Side-chain substitutions in a minibinder against 8-oxo-dGTP diphosphatase

The target, 8-oxo-dGTP diphosphatase, has this sequence: MILVSAAIIRNTAGEILICQRGAGGSCAFLWEFPGGKQEAGETAADCLVRECREELGIEIDIVALIEQTSYTYPDNKIGLSFFAAQITGGVPQKSVHQEILWVRPAELLQYQFCPADTEIVGRLAQGE

The starting design is a 63-residue helical minibinder: QSELQKEIKALWPELVAEAMKLGEERAKEVAKVAQEYAKRGDSKALIAYQKKEIEELKKEAAQ

Here is the predicted structure of the unmutated complex.
């Protein structure tokens, strides 16, 4: 099973950072939260700190685990952990993503997310 | 509603794959238009766009 960690990052206005995937794969151009695959020897928190540095050029602190779930694709199963996080340094930069946006939680439902994110998106849109 | 979201997600890989045959810029445009339909909240209109665009992309690639 592949382990994936994702960060739910809010700014001072309460908006949530979302990222659009680029070309390639079945989730091309769909929206997701910052994160990635956990490497050998990493904790989930280490993974998120590394991915946010690499993908967005930001430093983060992990606040709390929000949700842990799994999603089954035809060829594999992924375990997903969603963490509340805060930026402690830097400003998010677009580098590997097609777009990045700050959006109000209620507006999340206006975006097409990767299938694995459906439940957390619904929870966040309801104010959780 | 839930079935409509499942259909949207099922059509997405084919939509993007067909657009990518014509180039990455075309795929970006298609994804942008699809996002505009999603923002309206009209799932049936988004599905109709996806189906129509897949057929148009296939015709274009066959020329």

The site spans two neighboring regions of the target. One includes loop residues Ala23, Ser26 and Ala28 and strand residues Phe29, Leu30 and Trp31, with Gln98 on another strand. The other runs from Leu109 and Gln110 in a helix, through the loop from Tyr111 to Cys114, to Pro115 and Thr118 in the next helix. All structures here are predictions, and every effect on binding is computed from them rather than measured.

At the start, the binder's first helix places Trp12 against target Phe29 and Leu30, with a hydrogen bond to the backbone of Ala28. Binder Val16, Ala27, Lys28 and Ala31 also gather around Phe29. The second helix presents Gln35, Ala38 and Lys39 to the target's Gln110 to Gln112 stretch, and Leu46 reaches Gln112 from the third.

The first mutant, Ala38Gln, is predicted to stabilize the complex greatly. The alanine, in the second helix, only rests against target Gln112. Glutamine forms a hydrogen bond to the backbone of Leu109 and packs on Gln110 and Tyr111, while binder Leu46 loses its contact with Gln112. The longer side chain seems to reach a backbone partner that a methyl group cannot use. This mutant becomes the best design so far.

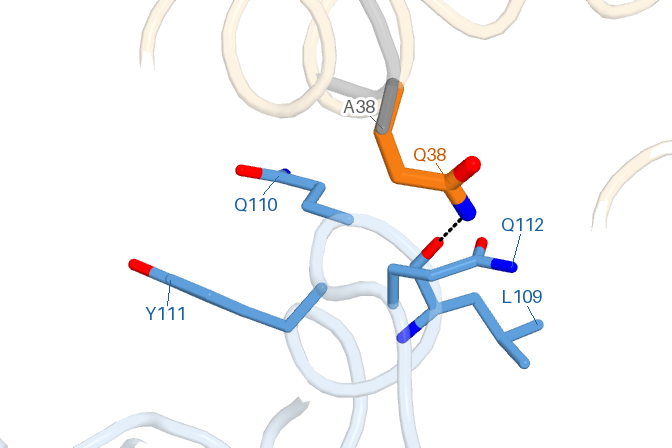
Ala38Gln near target Leu109, Gln110, Tyr111 and Gln112, with the old side chain in gray, the new one in orange and target residues in blue. Here and below, any dashes link polar atoms that lie close in one sampled model; only those that persist from model to model count as bonds in the text.

For Leu46Ala, the predicted effect is negative. Neither side chain holds a steady contact with the target from this third-helix position. Elsewhere, binder Trp12 gains packing on target Gln112 and binder Gln35 gains a hydrogen bond to its backbone, so the contacts do not explain the decline. Leucine stays for now.

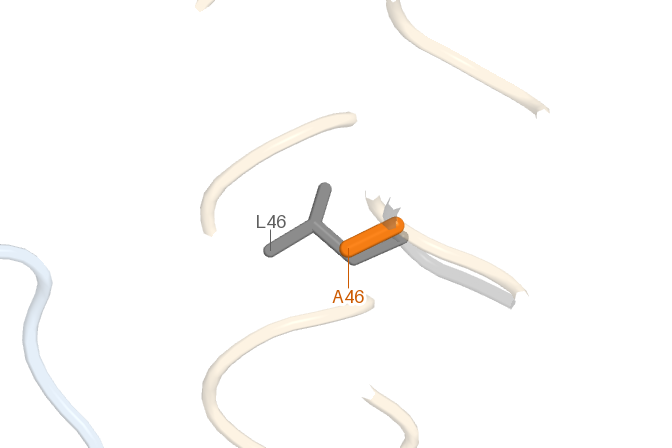
Leu46Ala, with no target residue close enough to be drawn.

Pro13Ile together with Gln38Ile is predicted to bind far worse. Pro13, in the first helix, had packed on target Ser26, and Gln38 had bonded to the Leu109 backbone. The mutant has no reliable docked position, so its contacts cannot be read. Isoleucine's side chain cannot form that hydrogen bond, which is one plausible cause, but the two substitutions cannot be judged separately. Both are dropped.

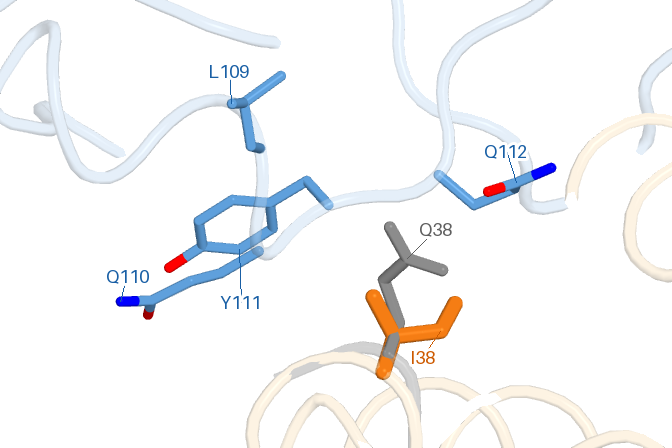
Gln38Ile beside target Leu109, Gln110, Tyr111 and Gln112.

Combining Trp12Leu with Glu24Lys is predicted to destabilize the complex severely. Before the change, Trp12 bonds to the target's Ala28 backbone and packs on Leu30, and Glu24, in the second helix, lies against Ala23. Afterward the binder cannot be placed with confidence. Leucine lacks tryptophan's broad ring and its NH donor, and lysine reverses the charge at 24. Either could contribute, and neither is kept.

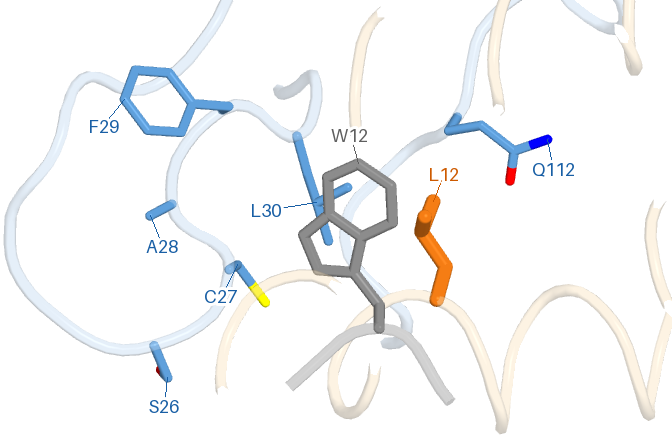
Trp12Leu with target residues Ser26 to Leu30 and Gln112.

Leu46Gln is predicted to bind better. Where leucine had no lasting contact, glutamine forms a hydrogen bond with target Gln112, a natural pairing because each amide can both donate and accept. Binder Trp12 also picks up packing on Gln112, and binder Gln35 bonds to its backbone. Those same gains accompanied Leu46Ala, so the direct bond from position 46 is the likelier source of the improvement. The best design so far now carries Gln38 and Gln46.

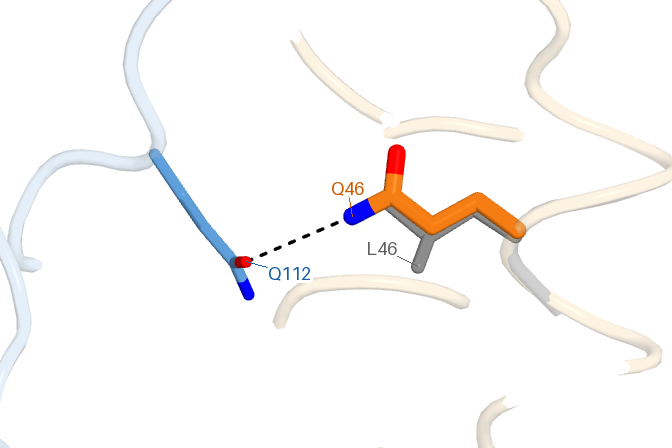
Leu46Gln next to target Gln112.

Ala27Phe has a strongly negative predicted effect. The alanine packs on target Phe29 from the second helix, and with phenylalanine in its place no dependable binding mode emerges. Pairing two aromatic rings can look attractive, but a site where a methyl group already touches the target probably has no room for another ring. Alanine is retained.

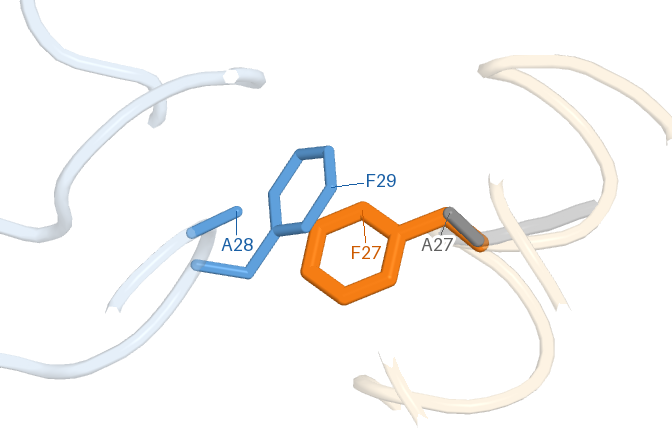
Ala27Phe laid onto the earlier design's pose, with target Ala28 and Phe29.

With Ile8Arg, the binder is predicted to bind much worse. Ile8, in the first helix, only grazes target Gln112, whereas arginine forms a hydrogen bond to it. Binder Lys9 also trades packing on target Thr118 for a hydrogen bond. These contacts do not account for the loss. Isoleucine may support the binder's own helical packing, and it remains in place.

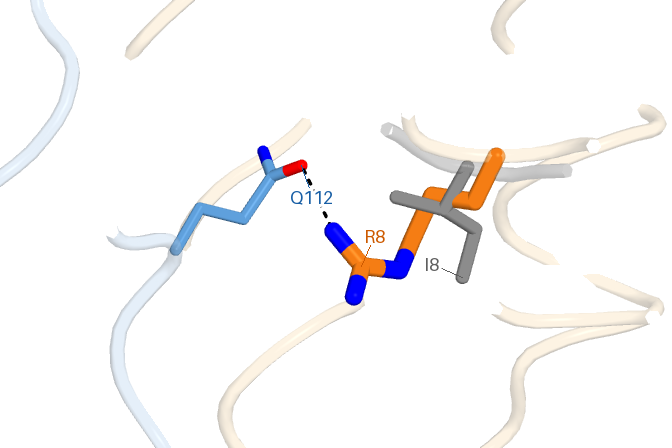
Ile8Arg and target Gln112.

Gln50Thr is predicted to destabilize the complex. Gln50 sits in the third helix at the very edge of target Gln112, and the shorter threonine makes no steady contact. Binder Val16 also loses its packing on target Phe29. A side chain branched close to the backbone suits helices poorly and might shift the bundle, though that is only an inference. The substitution is discarded.

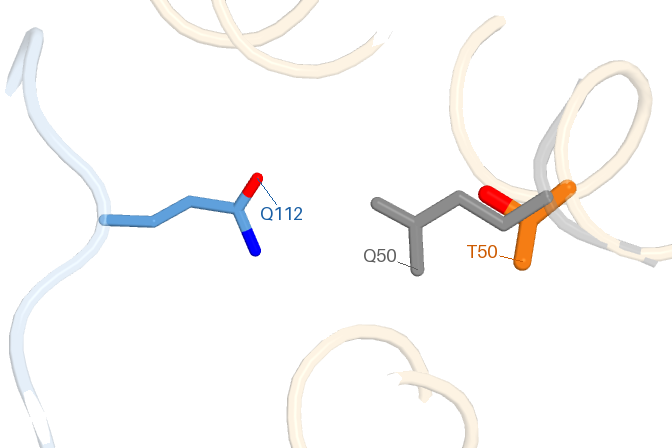
Gln50Thr with target Gln112.

The predicted effect of Glu24Leu plus Lys39Asp is sharply negative. These second-helix residues had packed on target Ala23 and Gln110, respectively, and the double mutant yields no trustworthy arrangement of the two proteins. One substitution removes a charge, while the other reverses a charge and shortens the side chain. Their shares of the loss are unknown, and both are set aside.

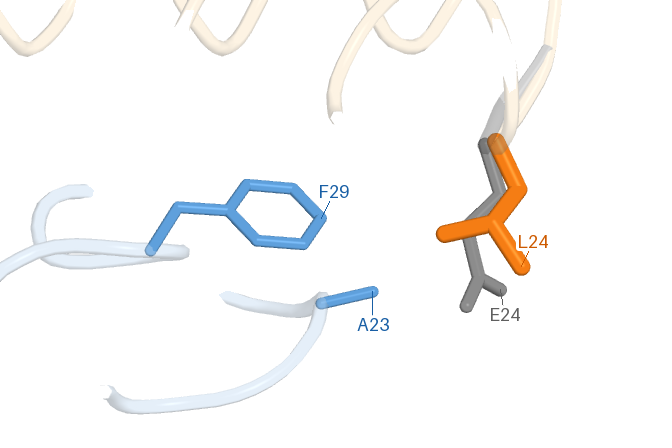
Glu24Leu laid onto the earlier design's pose, near target Ala23 and Phe29.

On its own, Glu24Lys is predicted to bind worse. Lysine packs on target Ala23 just as glutamate does, but binder Lys39 loses its contact with target Gln110. The local contacts offer no clear reason, and Glu24 stays. Because this mutant still docks, Trp12Leu probably contributed to the earlier, larger loss, although that pair was tested before Gln46 was present.

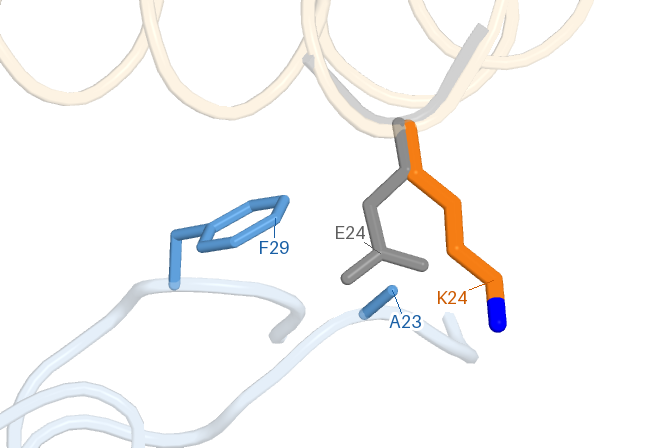
Glu24Lys beside target Ala23 and Phe29.

Gln35Arg is predicted to destabilize the complex substantially. From the second helix, Gln35 forms hydrogen bonds to target Trp31 and to the backbone of Gln110 and Gln112, and it packs on Tyr111. Arginine merely brushes Trp31, Leu101, Gln110 and Tyr111. Its longer side chain donates hydrogen bonds but does not accept them, and it apparently cannot reproduce the amide's fit. Glutamine is kept.

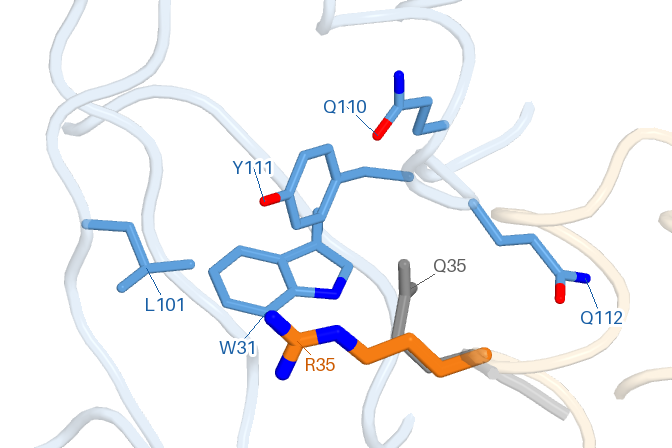
Gln35Arg among target Trp31, Leu101, Gln110, Tyr111 and Gln112.

A mutant carrying Trp12Phe and Gln50Tyr is predicted to bind far worse. Phe12 packs on target Phe29 and Leu30 but gives up tryptophan's bond to the Ala28 backbone and its contact with Gln112. Tyr50 gains a hydrogen bond to Gln112, where glutamine was barely in range. Meanwhile, binder Lys9 leaves Thr118, Pro13 leaves Ser26, and Gln35 loses its bond to the Gln112 backbone. The missing indole NH is a reasonable suspect, but the bulky tyrosine may also disturb the fit. Neither is carried forward.

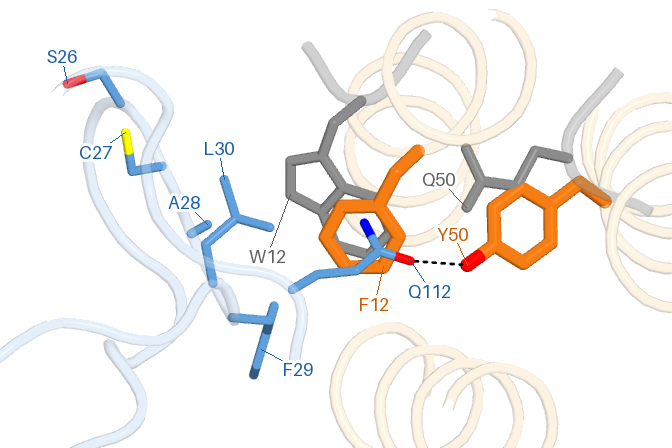
Trp12Phe and Gln50Tyr with target residues Ser26 to Leu30 and Gln112.

For Gln50His, the predicted effect is large and negative. Histidine makes no steady target contact, giving up glutamine's faint touch on Gln112, while binder Trp12 gains packing on target Phe29. So small a change in contacts leaves the result unexplained. The best design so far is unchanged.

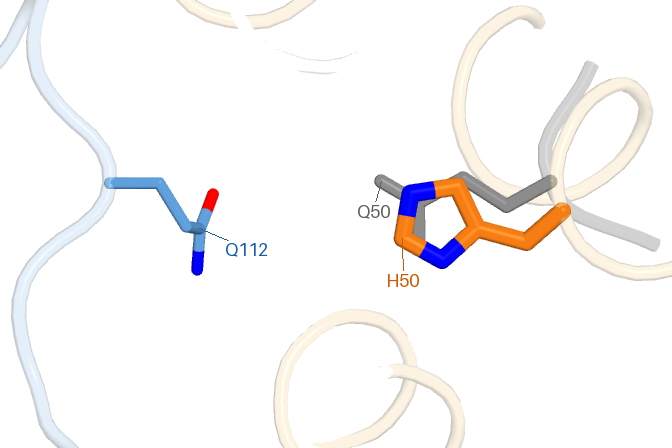
Gln50His near target Gln112.

Ile8Tyr is predicted to destabilize the complex heavily. Isoleucine has only marginal contact with target Gln112, yet the tyrosine mutant finds no convincing pose. Arginine and tyrosine are both larger and more polar than isoleucine, which suggests that this position needs a compact hydrophobic residue, perhaps for the binder's own fold. Ile8 stays.

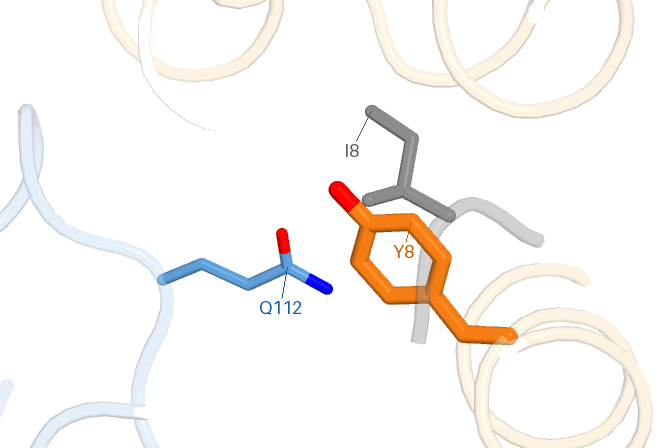
Ile8Tyr beside target Gln112.

Lys9Leu paired with Pro13Trp is predicted to bind much worse. In the first helix, Lys9 packs on target Pro115 and Thr118, whereas leucine packs on Leu30 and Pro115. Trp13 hardly reaches Ser26, against which proline had rested. Binder Gln38 gains hydrogen bonds to Gln112 and the Tyr111 backbone, but Trp12 loses its bond to the Ala28 backbone, Gln35 its bond to the Gln112 backbone, and Gln46 its bond to Gln112. The binder seems to sit differently, through either substitution or both, and the pair is dropped.

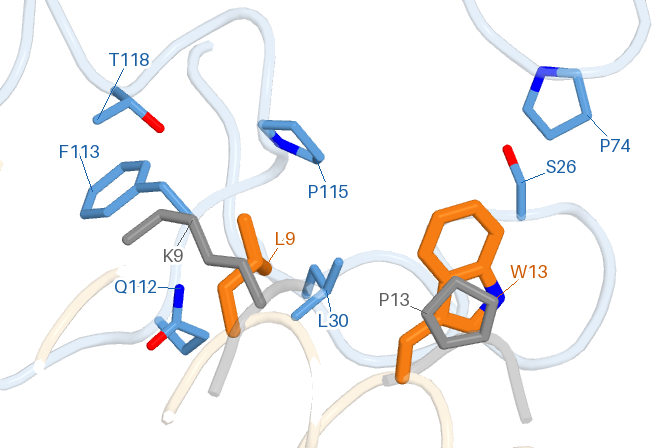
Lys9Leu and Pro13Trp with target Ser26, Leu30, Pro74, Gln112, Phe113, Pro115 and Thr118.

Gln35Asn has a negative predicted effect. Asparagine keeps the amide but is shorter by one methylene. It only skims target Gln20, Trp31, Gln110 and Gln112, without glutamine's hydrogen bonds or its packing on Tyr111. Taken with the larger loss from arginine, this suggests that position 35 needs an amide at glutamine's reach. Gln35 is retained.

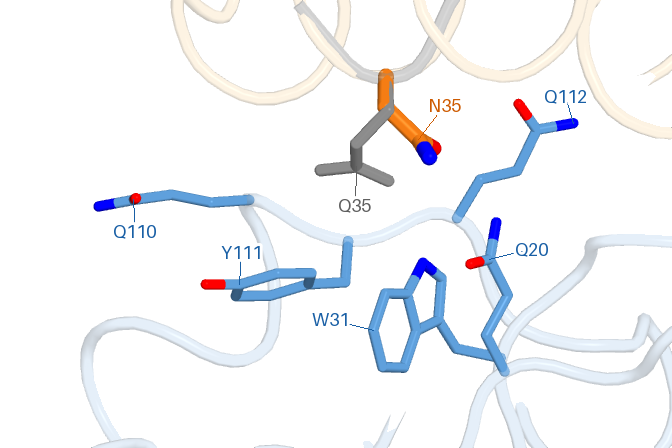
Gln35Asn among target Gln20, Trp31, Gln110, Tyr111 and Gln112.

Together, Lys9His and Gln50Met are predicted to stabilize the complex. His9 keeps lysine's packing on target Pro115, gives up Thr118, and forms hydrogen bonds to Gln112 and the backbone of Phe113. Met50 has no steady target contact, where glutamine had grazed Gln112. Elsewhere, binder Gln5 gains a bond to Gln112 and Trp12 packs on Phe29, while Gln35 loses its bond to Trp31 and Gln38 its packing on Gln110. Histidine's ring can both pack and hydrogen bond, which may suit this loop, but methionine could help within the bundle, and neither is tested alone. Both are kept.

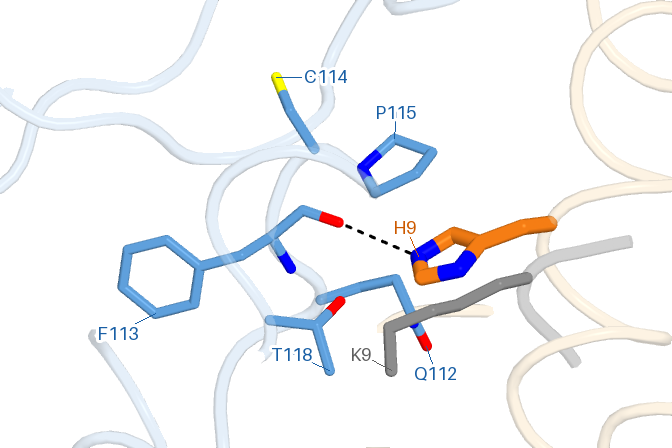
Lys9His near target Gln112, Phe113, Cys114, Pro115 and Thr118.

That mutant is the best design overall. It differs from the start by Lys9His, Ala38Gln, Leu46Gln and Gln50Met, has a confidently modelled interface, and is predicted to bind far better than the starting design.

Its sequence is: QSELQKEIHALWPELVAEAMKLGEERAKEVAKVAQEYQKRGDSKAQIAYMKKEIEELKKEAAQ

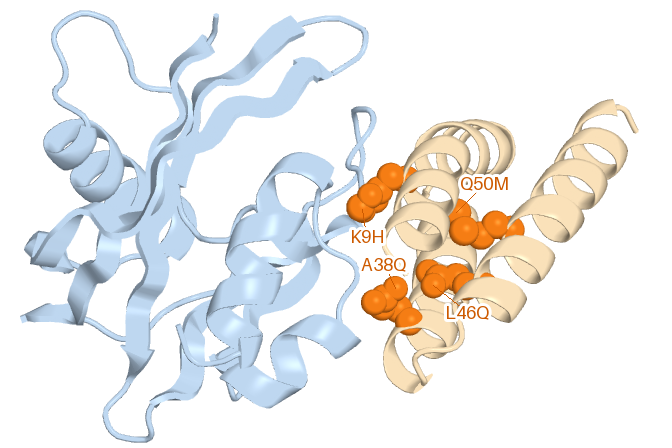
The whole final complex, with the target in pale blue, the binder in pale orange and side chains that differ from the start as orange spheres.

The predictions favor a binder that combines close packing around target Phe29 and Leu30 with hydrogen bonds along Leu109 to Phe113. On the packing side, they favor tryptophan at binder position 12, which supplies both a broad ring and a bond to the Ala28 backbone, and a small side chain at 27. Binder Val16, Lys28 and Ala31 complete the contact with Phe29 but were not varied. On the polar side, they favor glutamine at 35 for the backbone of Gln110 and Gln112, at 38 for the backbone of Leu109, and at 46 for Gln112. Histidine at 9 adds bonds to Gln112 and the Phe113 backbone, and is supported only in combination with methionine at 50.

The predictions disfavor a bulky ring at 27, arginine or asparagine at 35, arginine or tyrosine at 8, lysine at 24, alanine at 46, and threonine or histidine at 50. Replacing Trp12, Pro13 or Lys39 also looks risky, although that evidence comes only from double mutants. A new hydrogen bond to target Gln112 is not enough by itself, since such bonds also appear in mutants predicted to bind far worse. The modelled gains come from adding polar contacts while preserving Trp12's bond to Ala28 and Gln35's hold on the target backbone.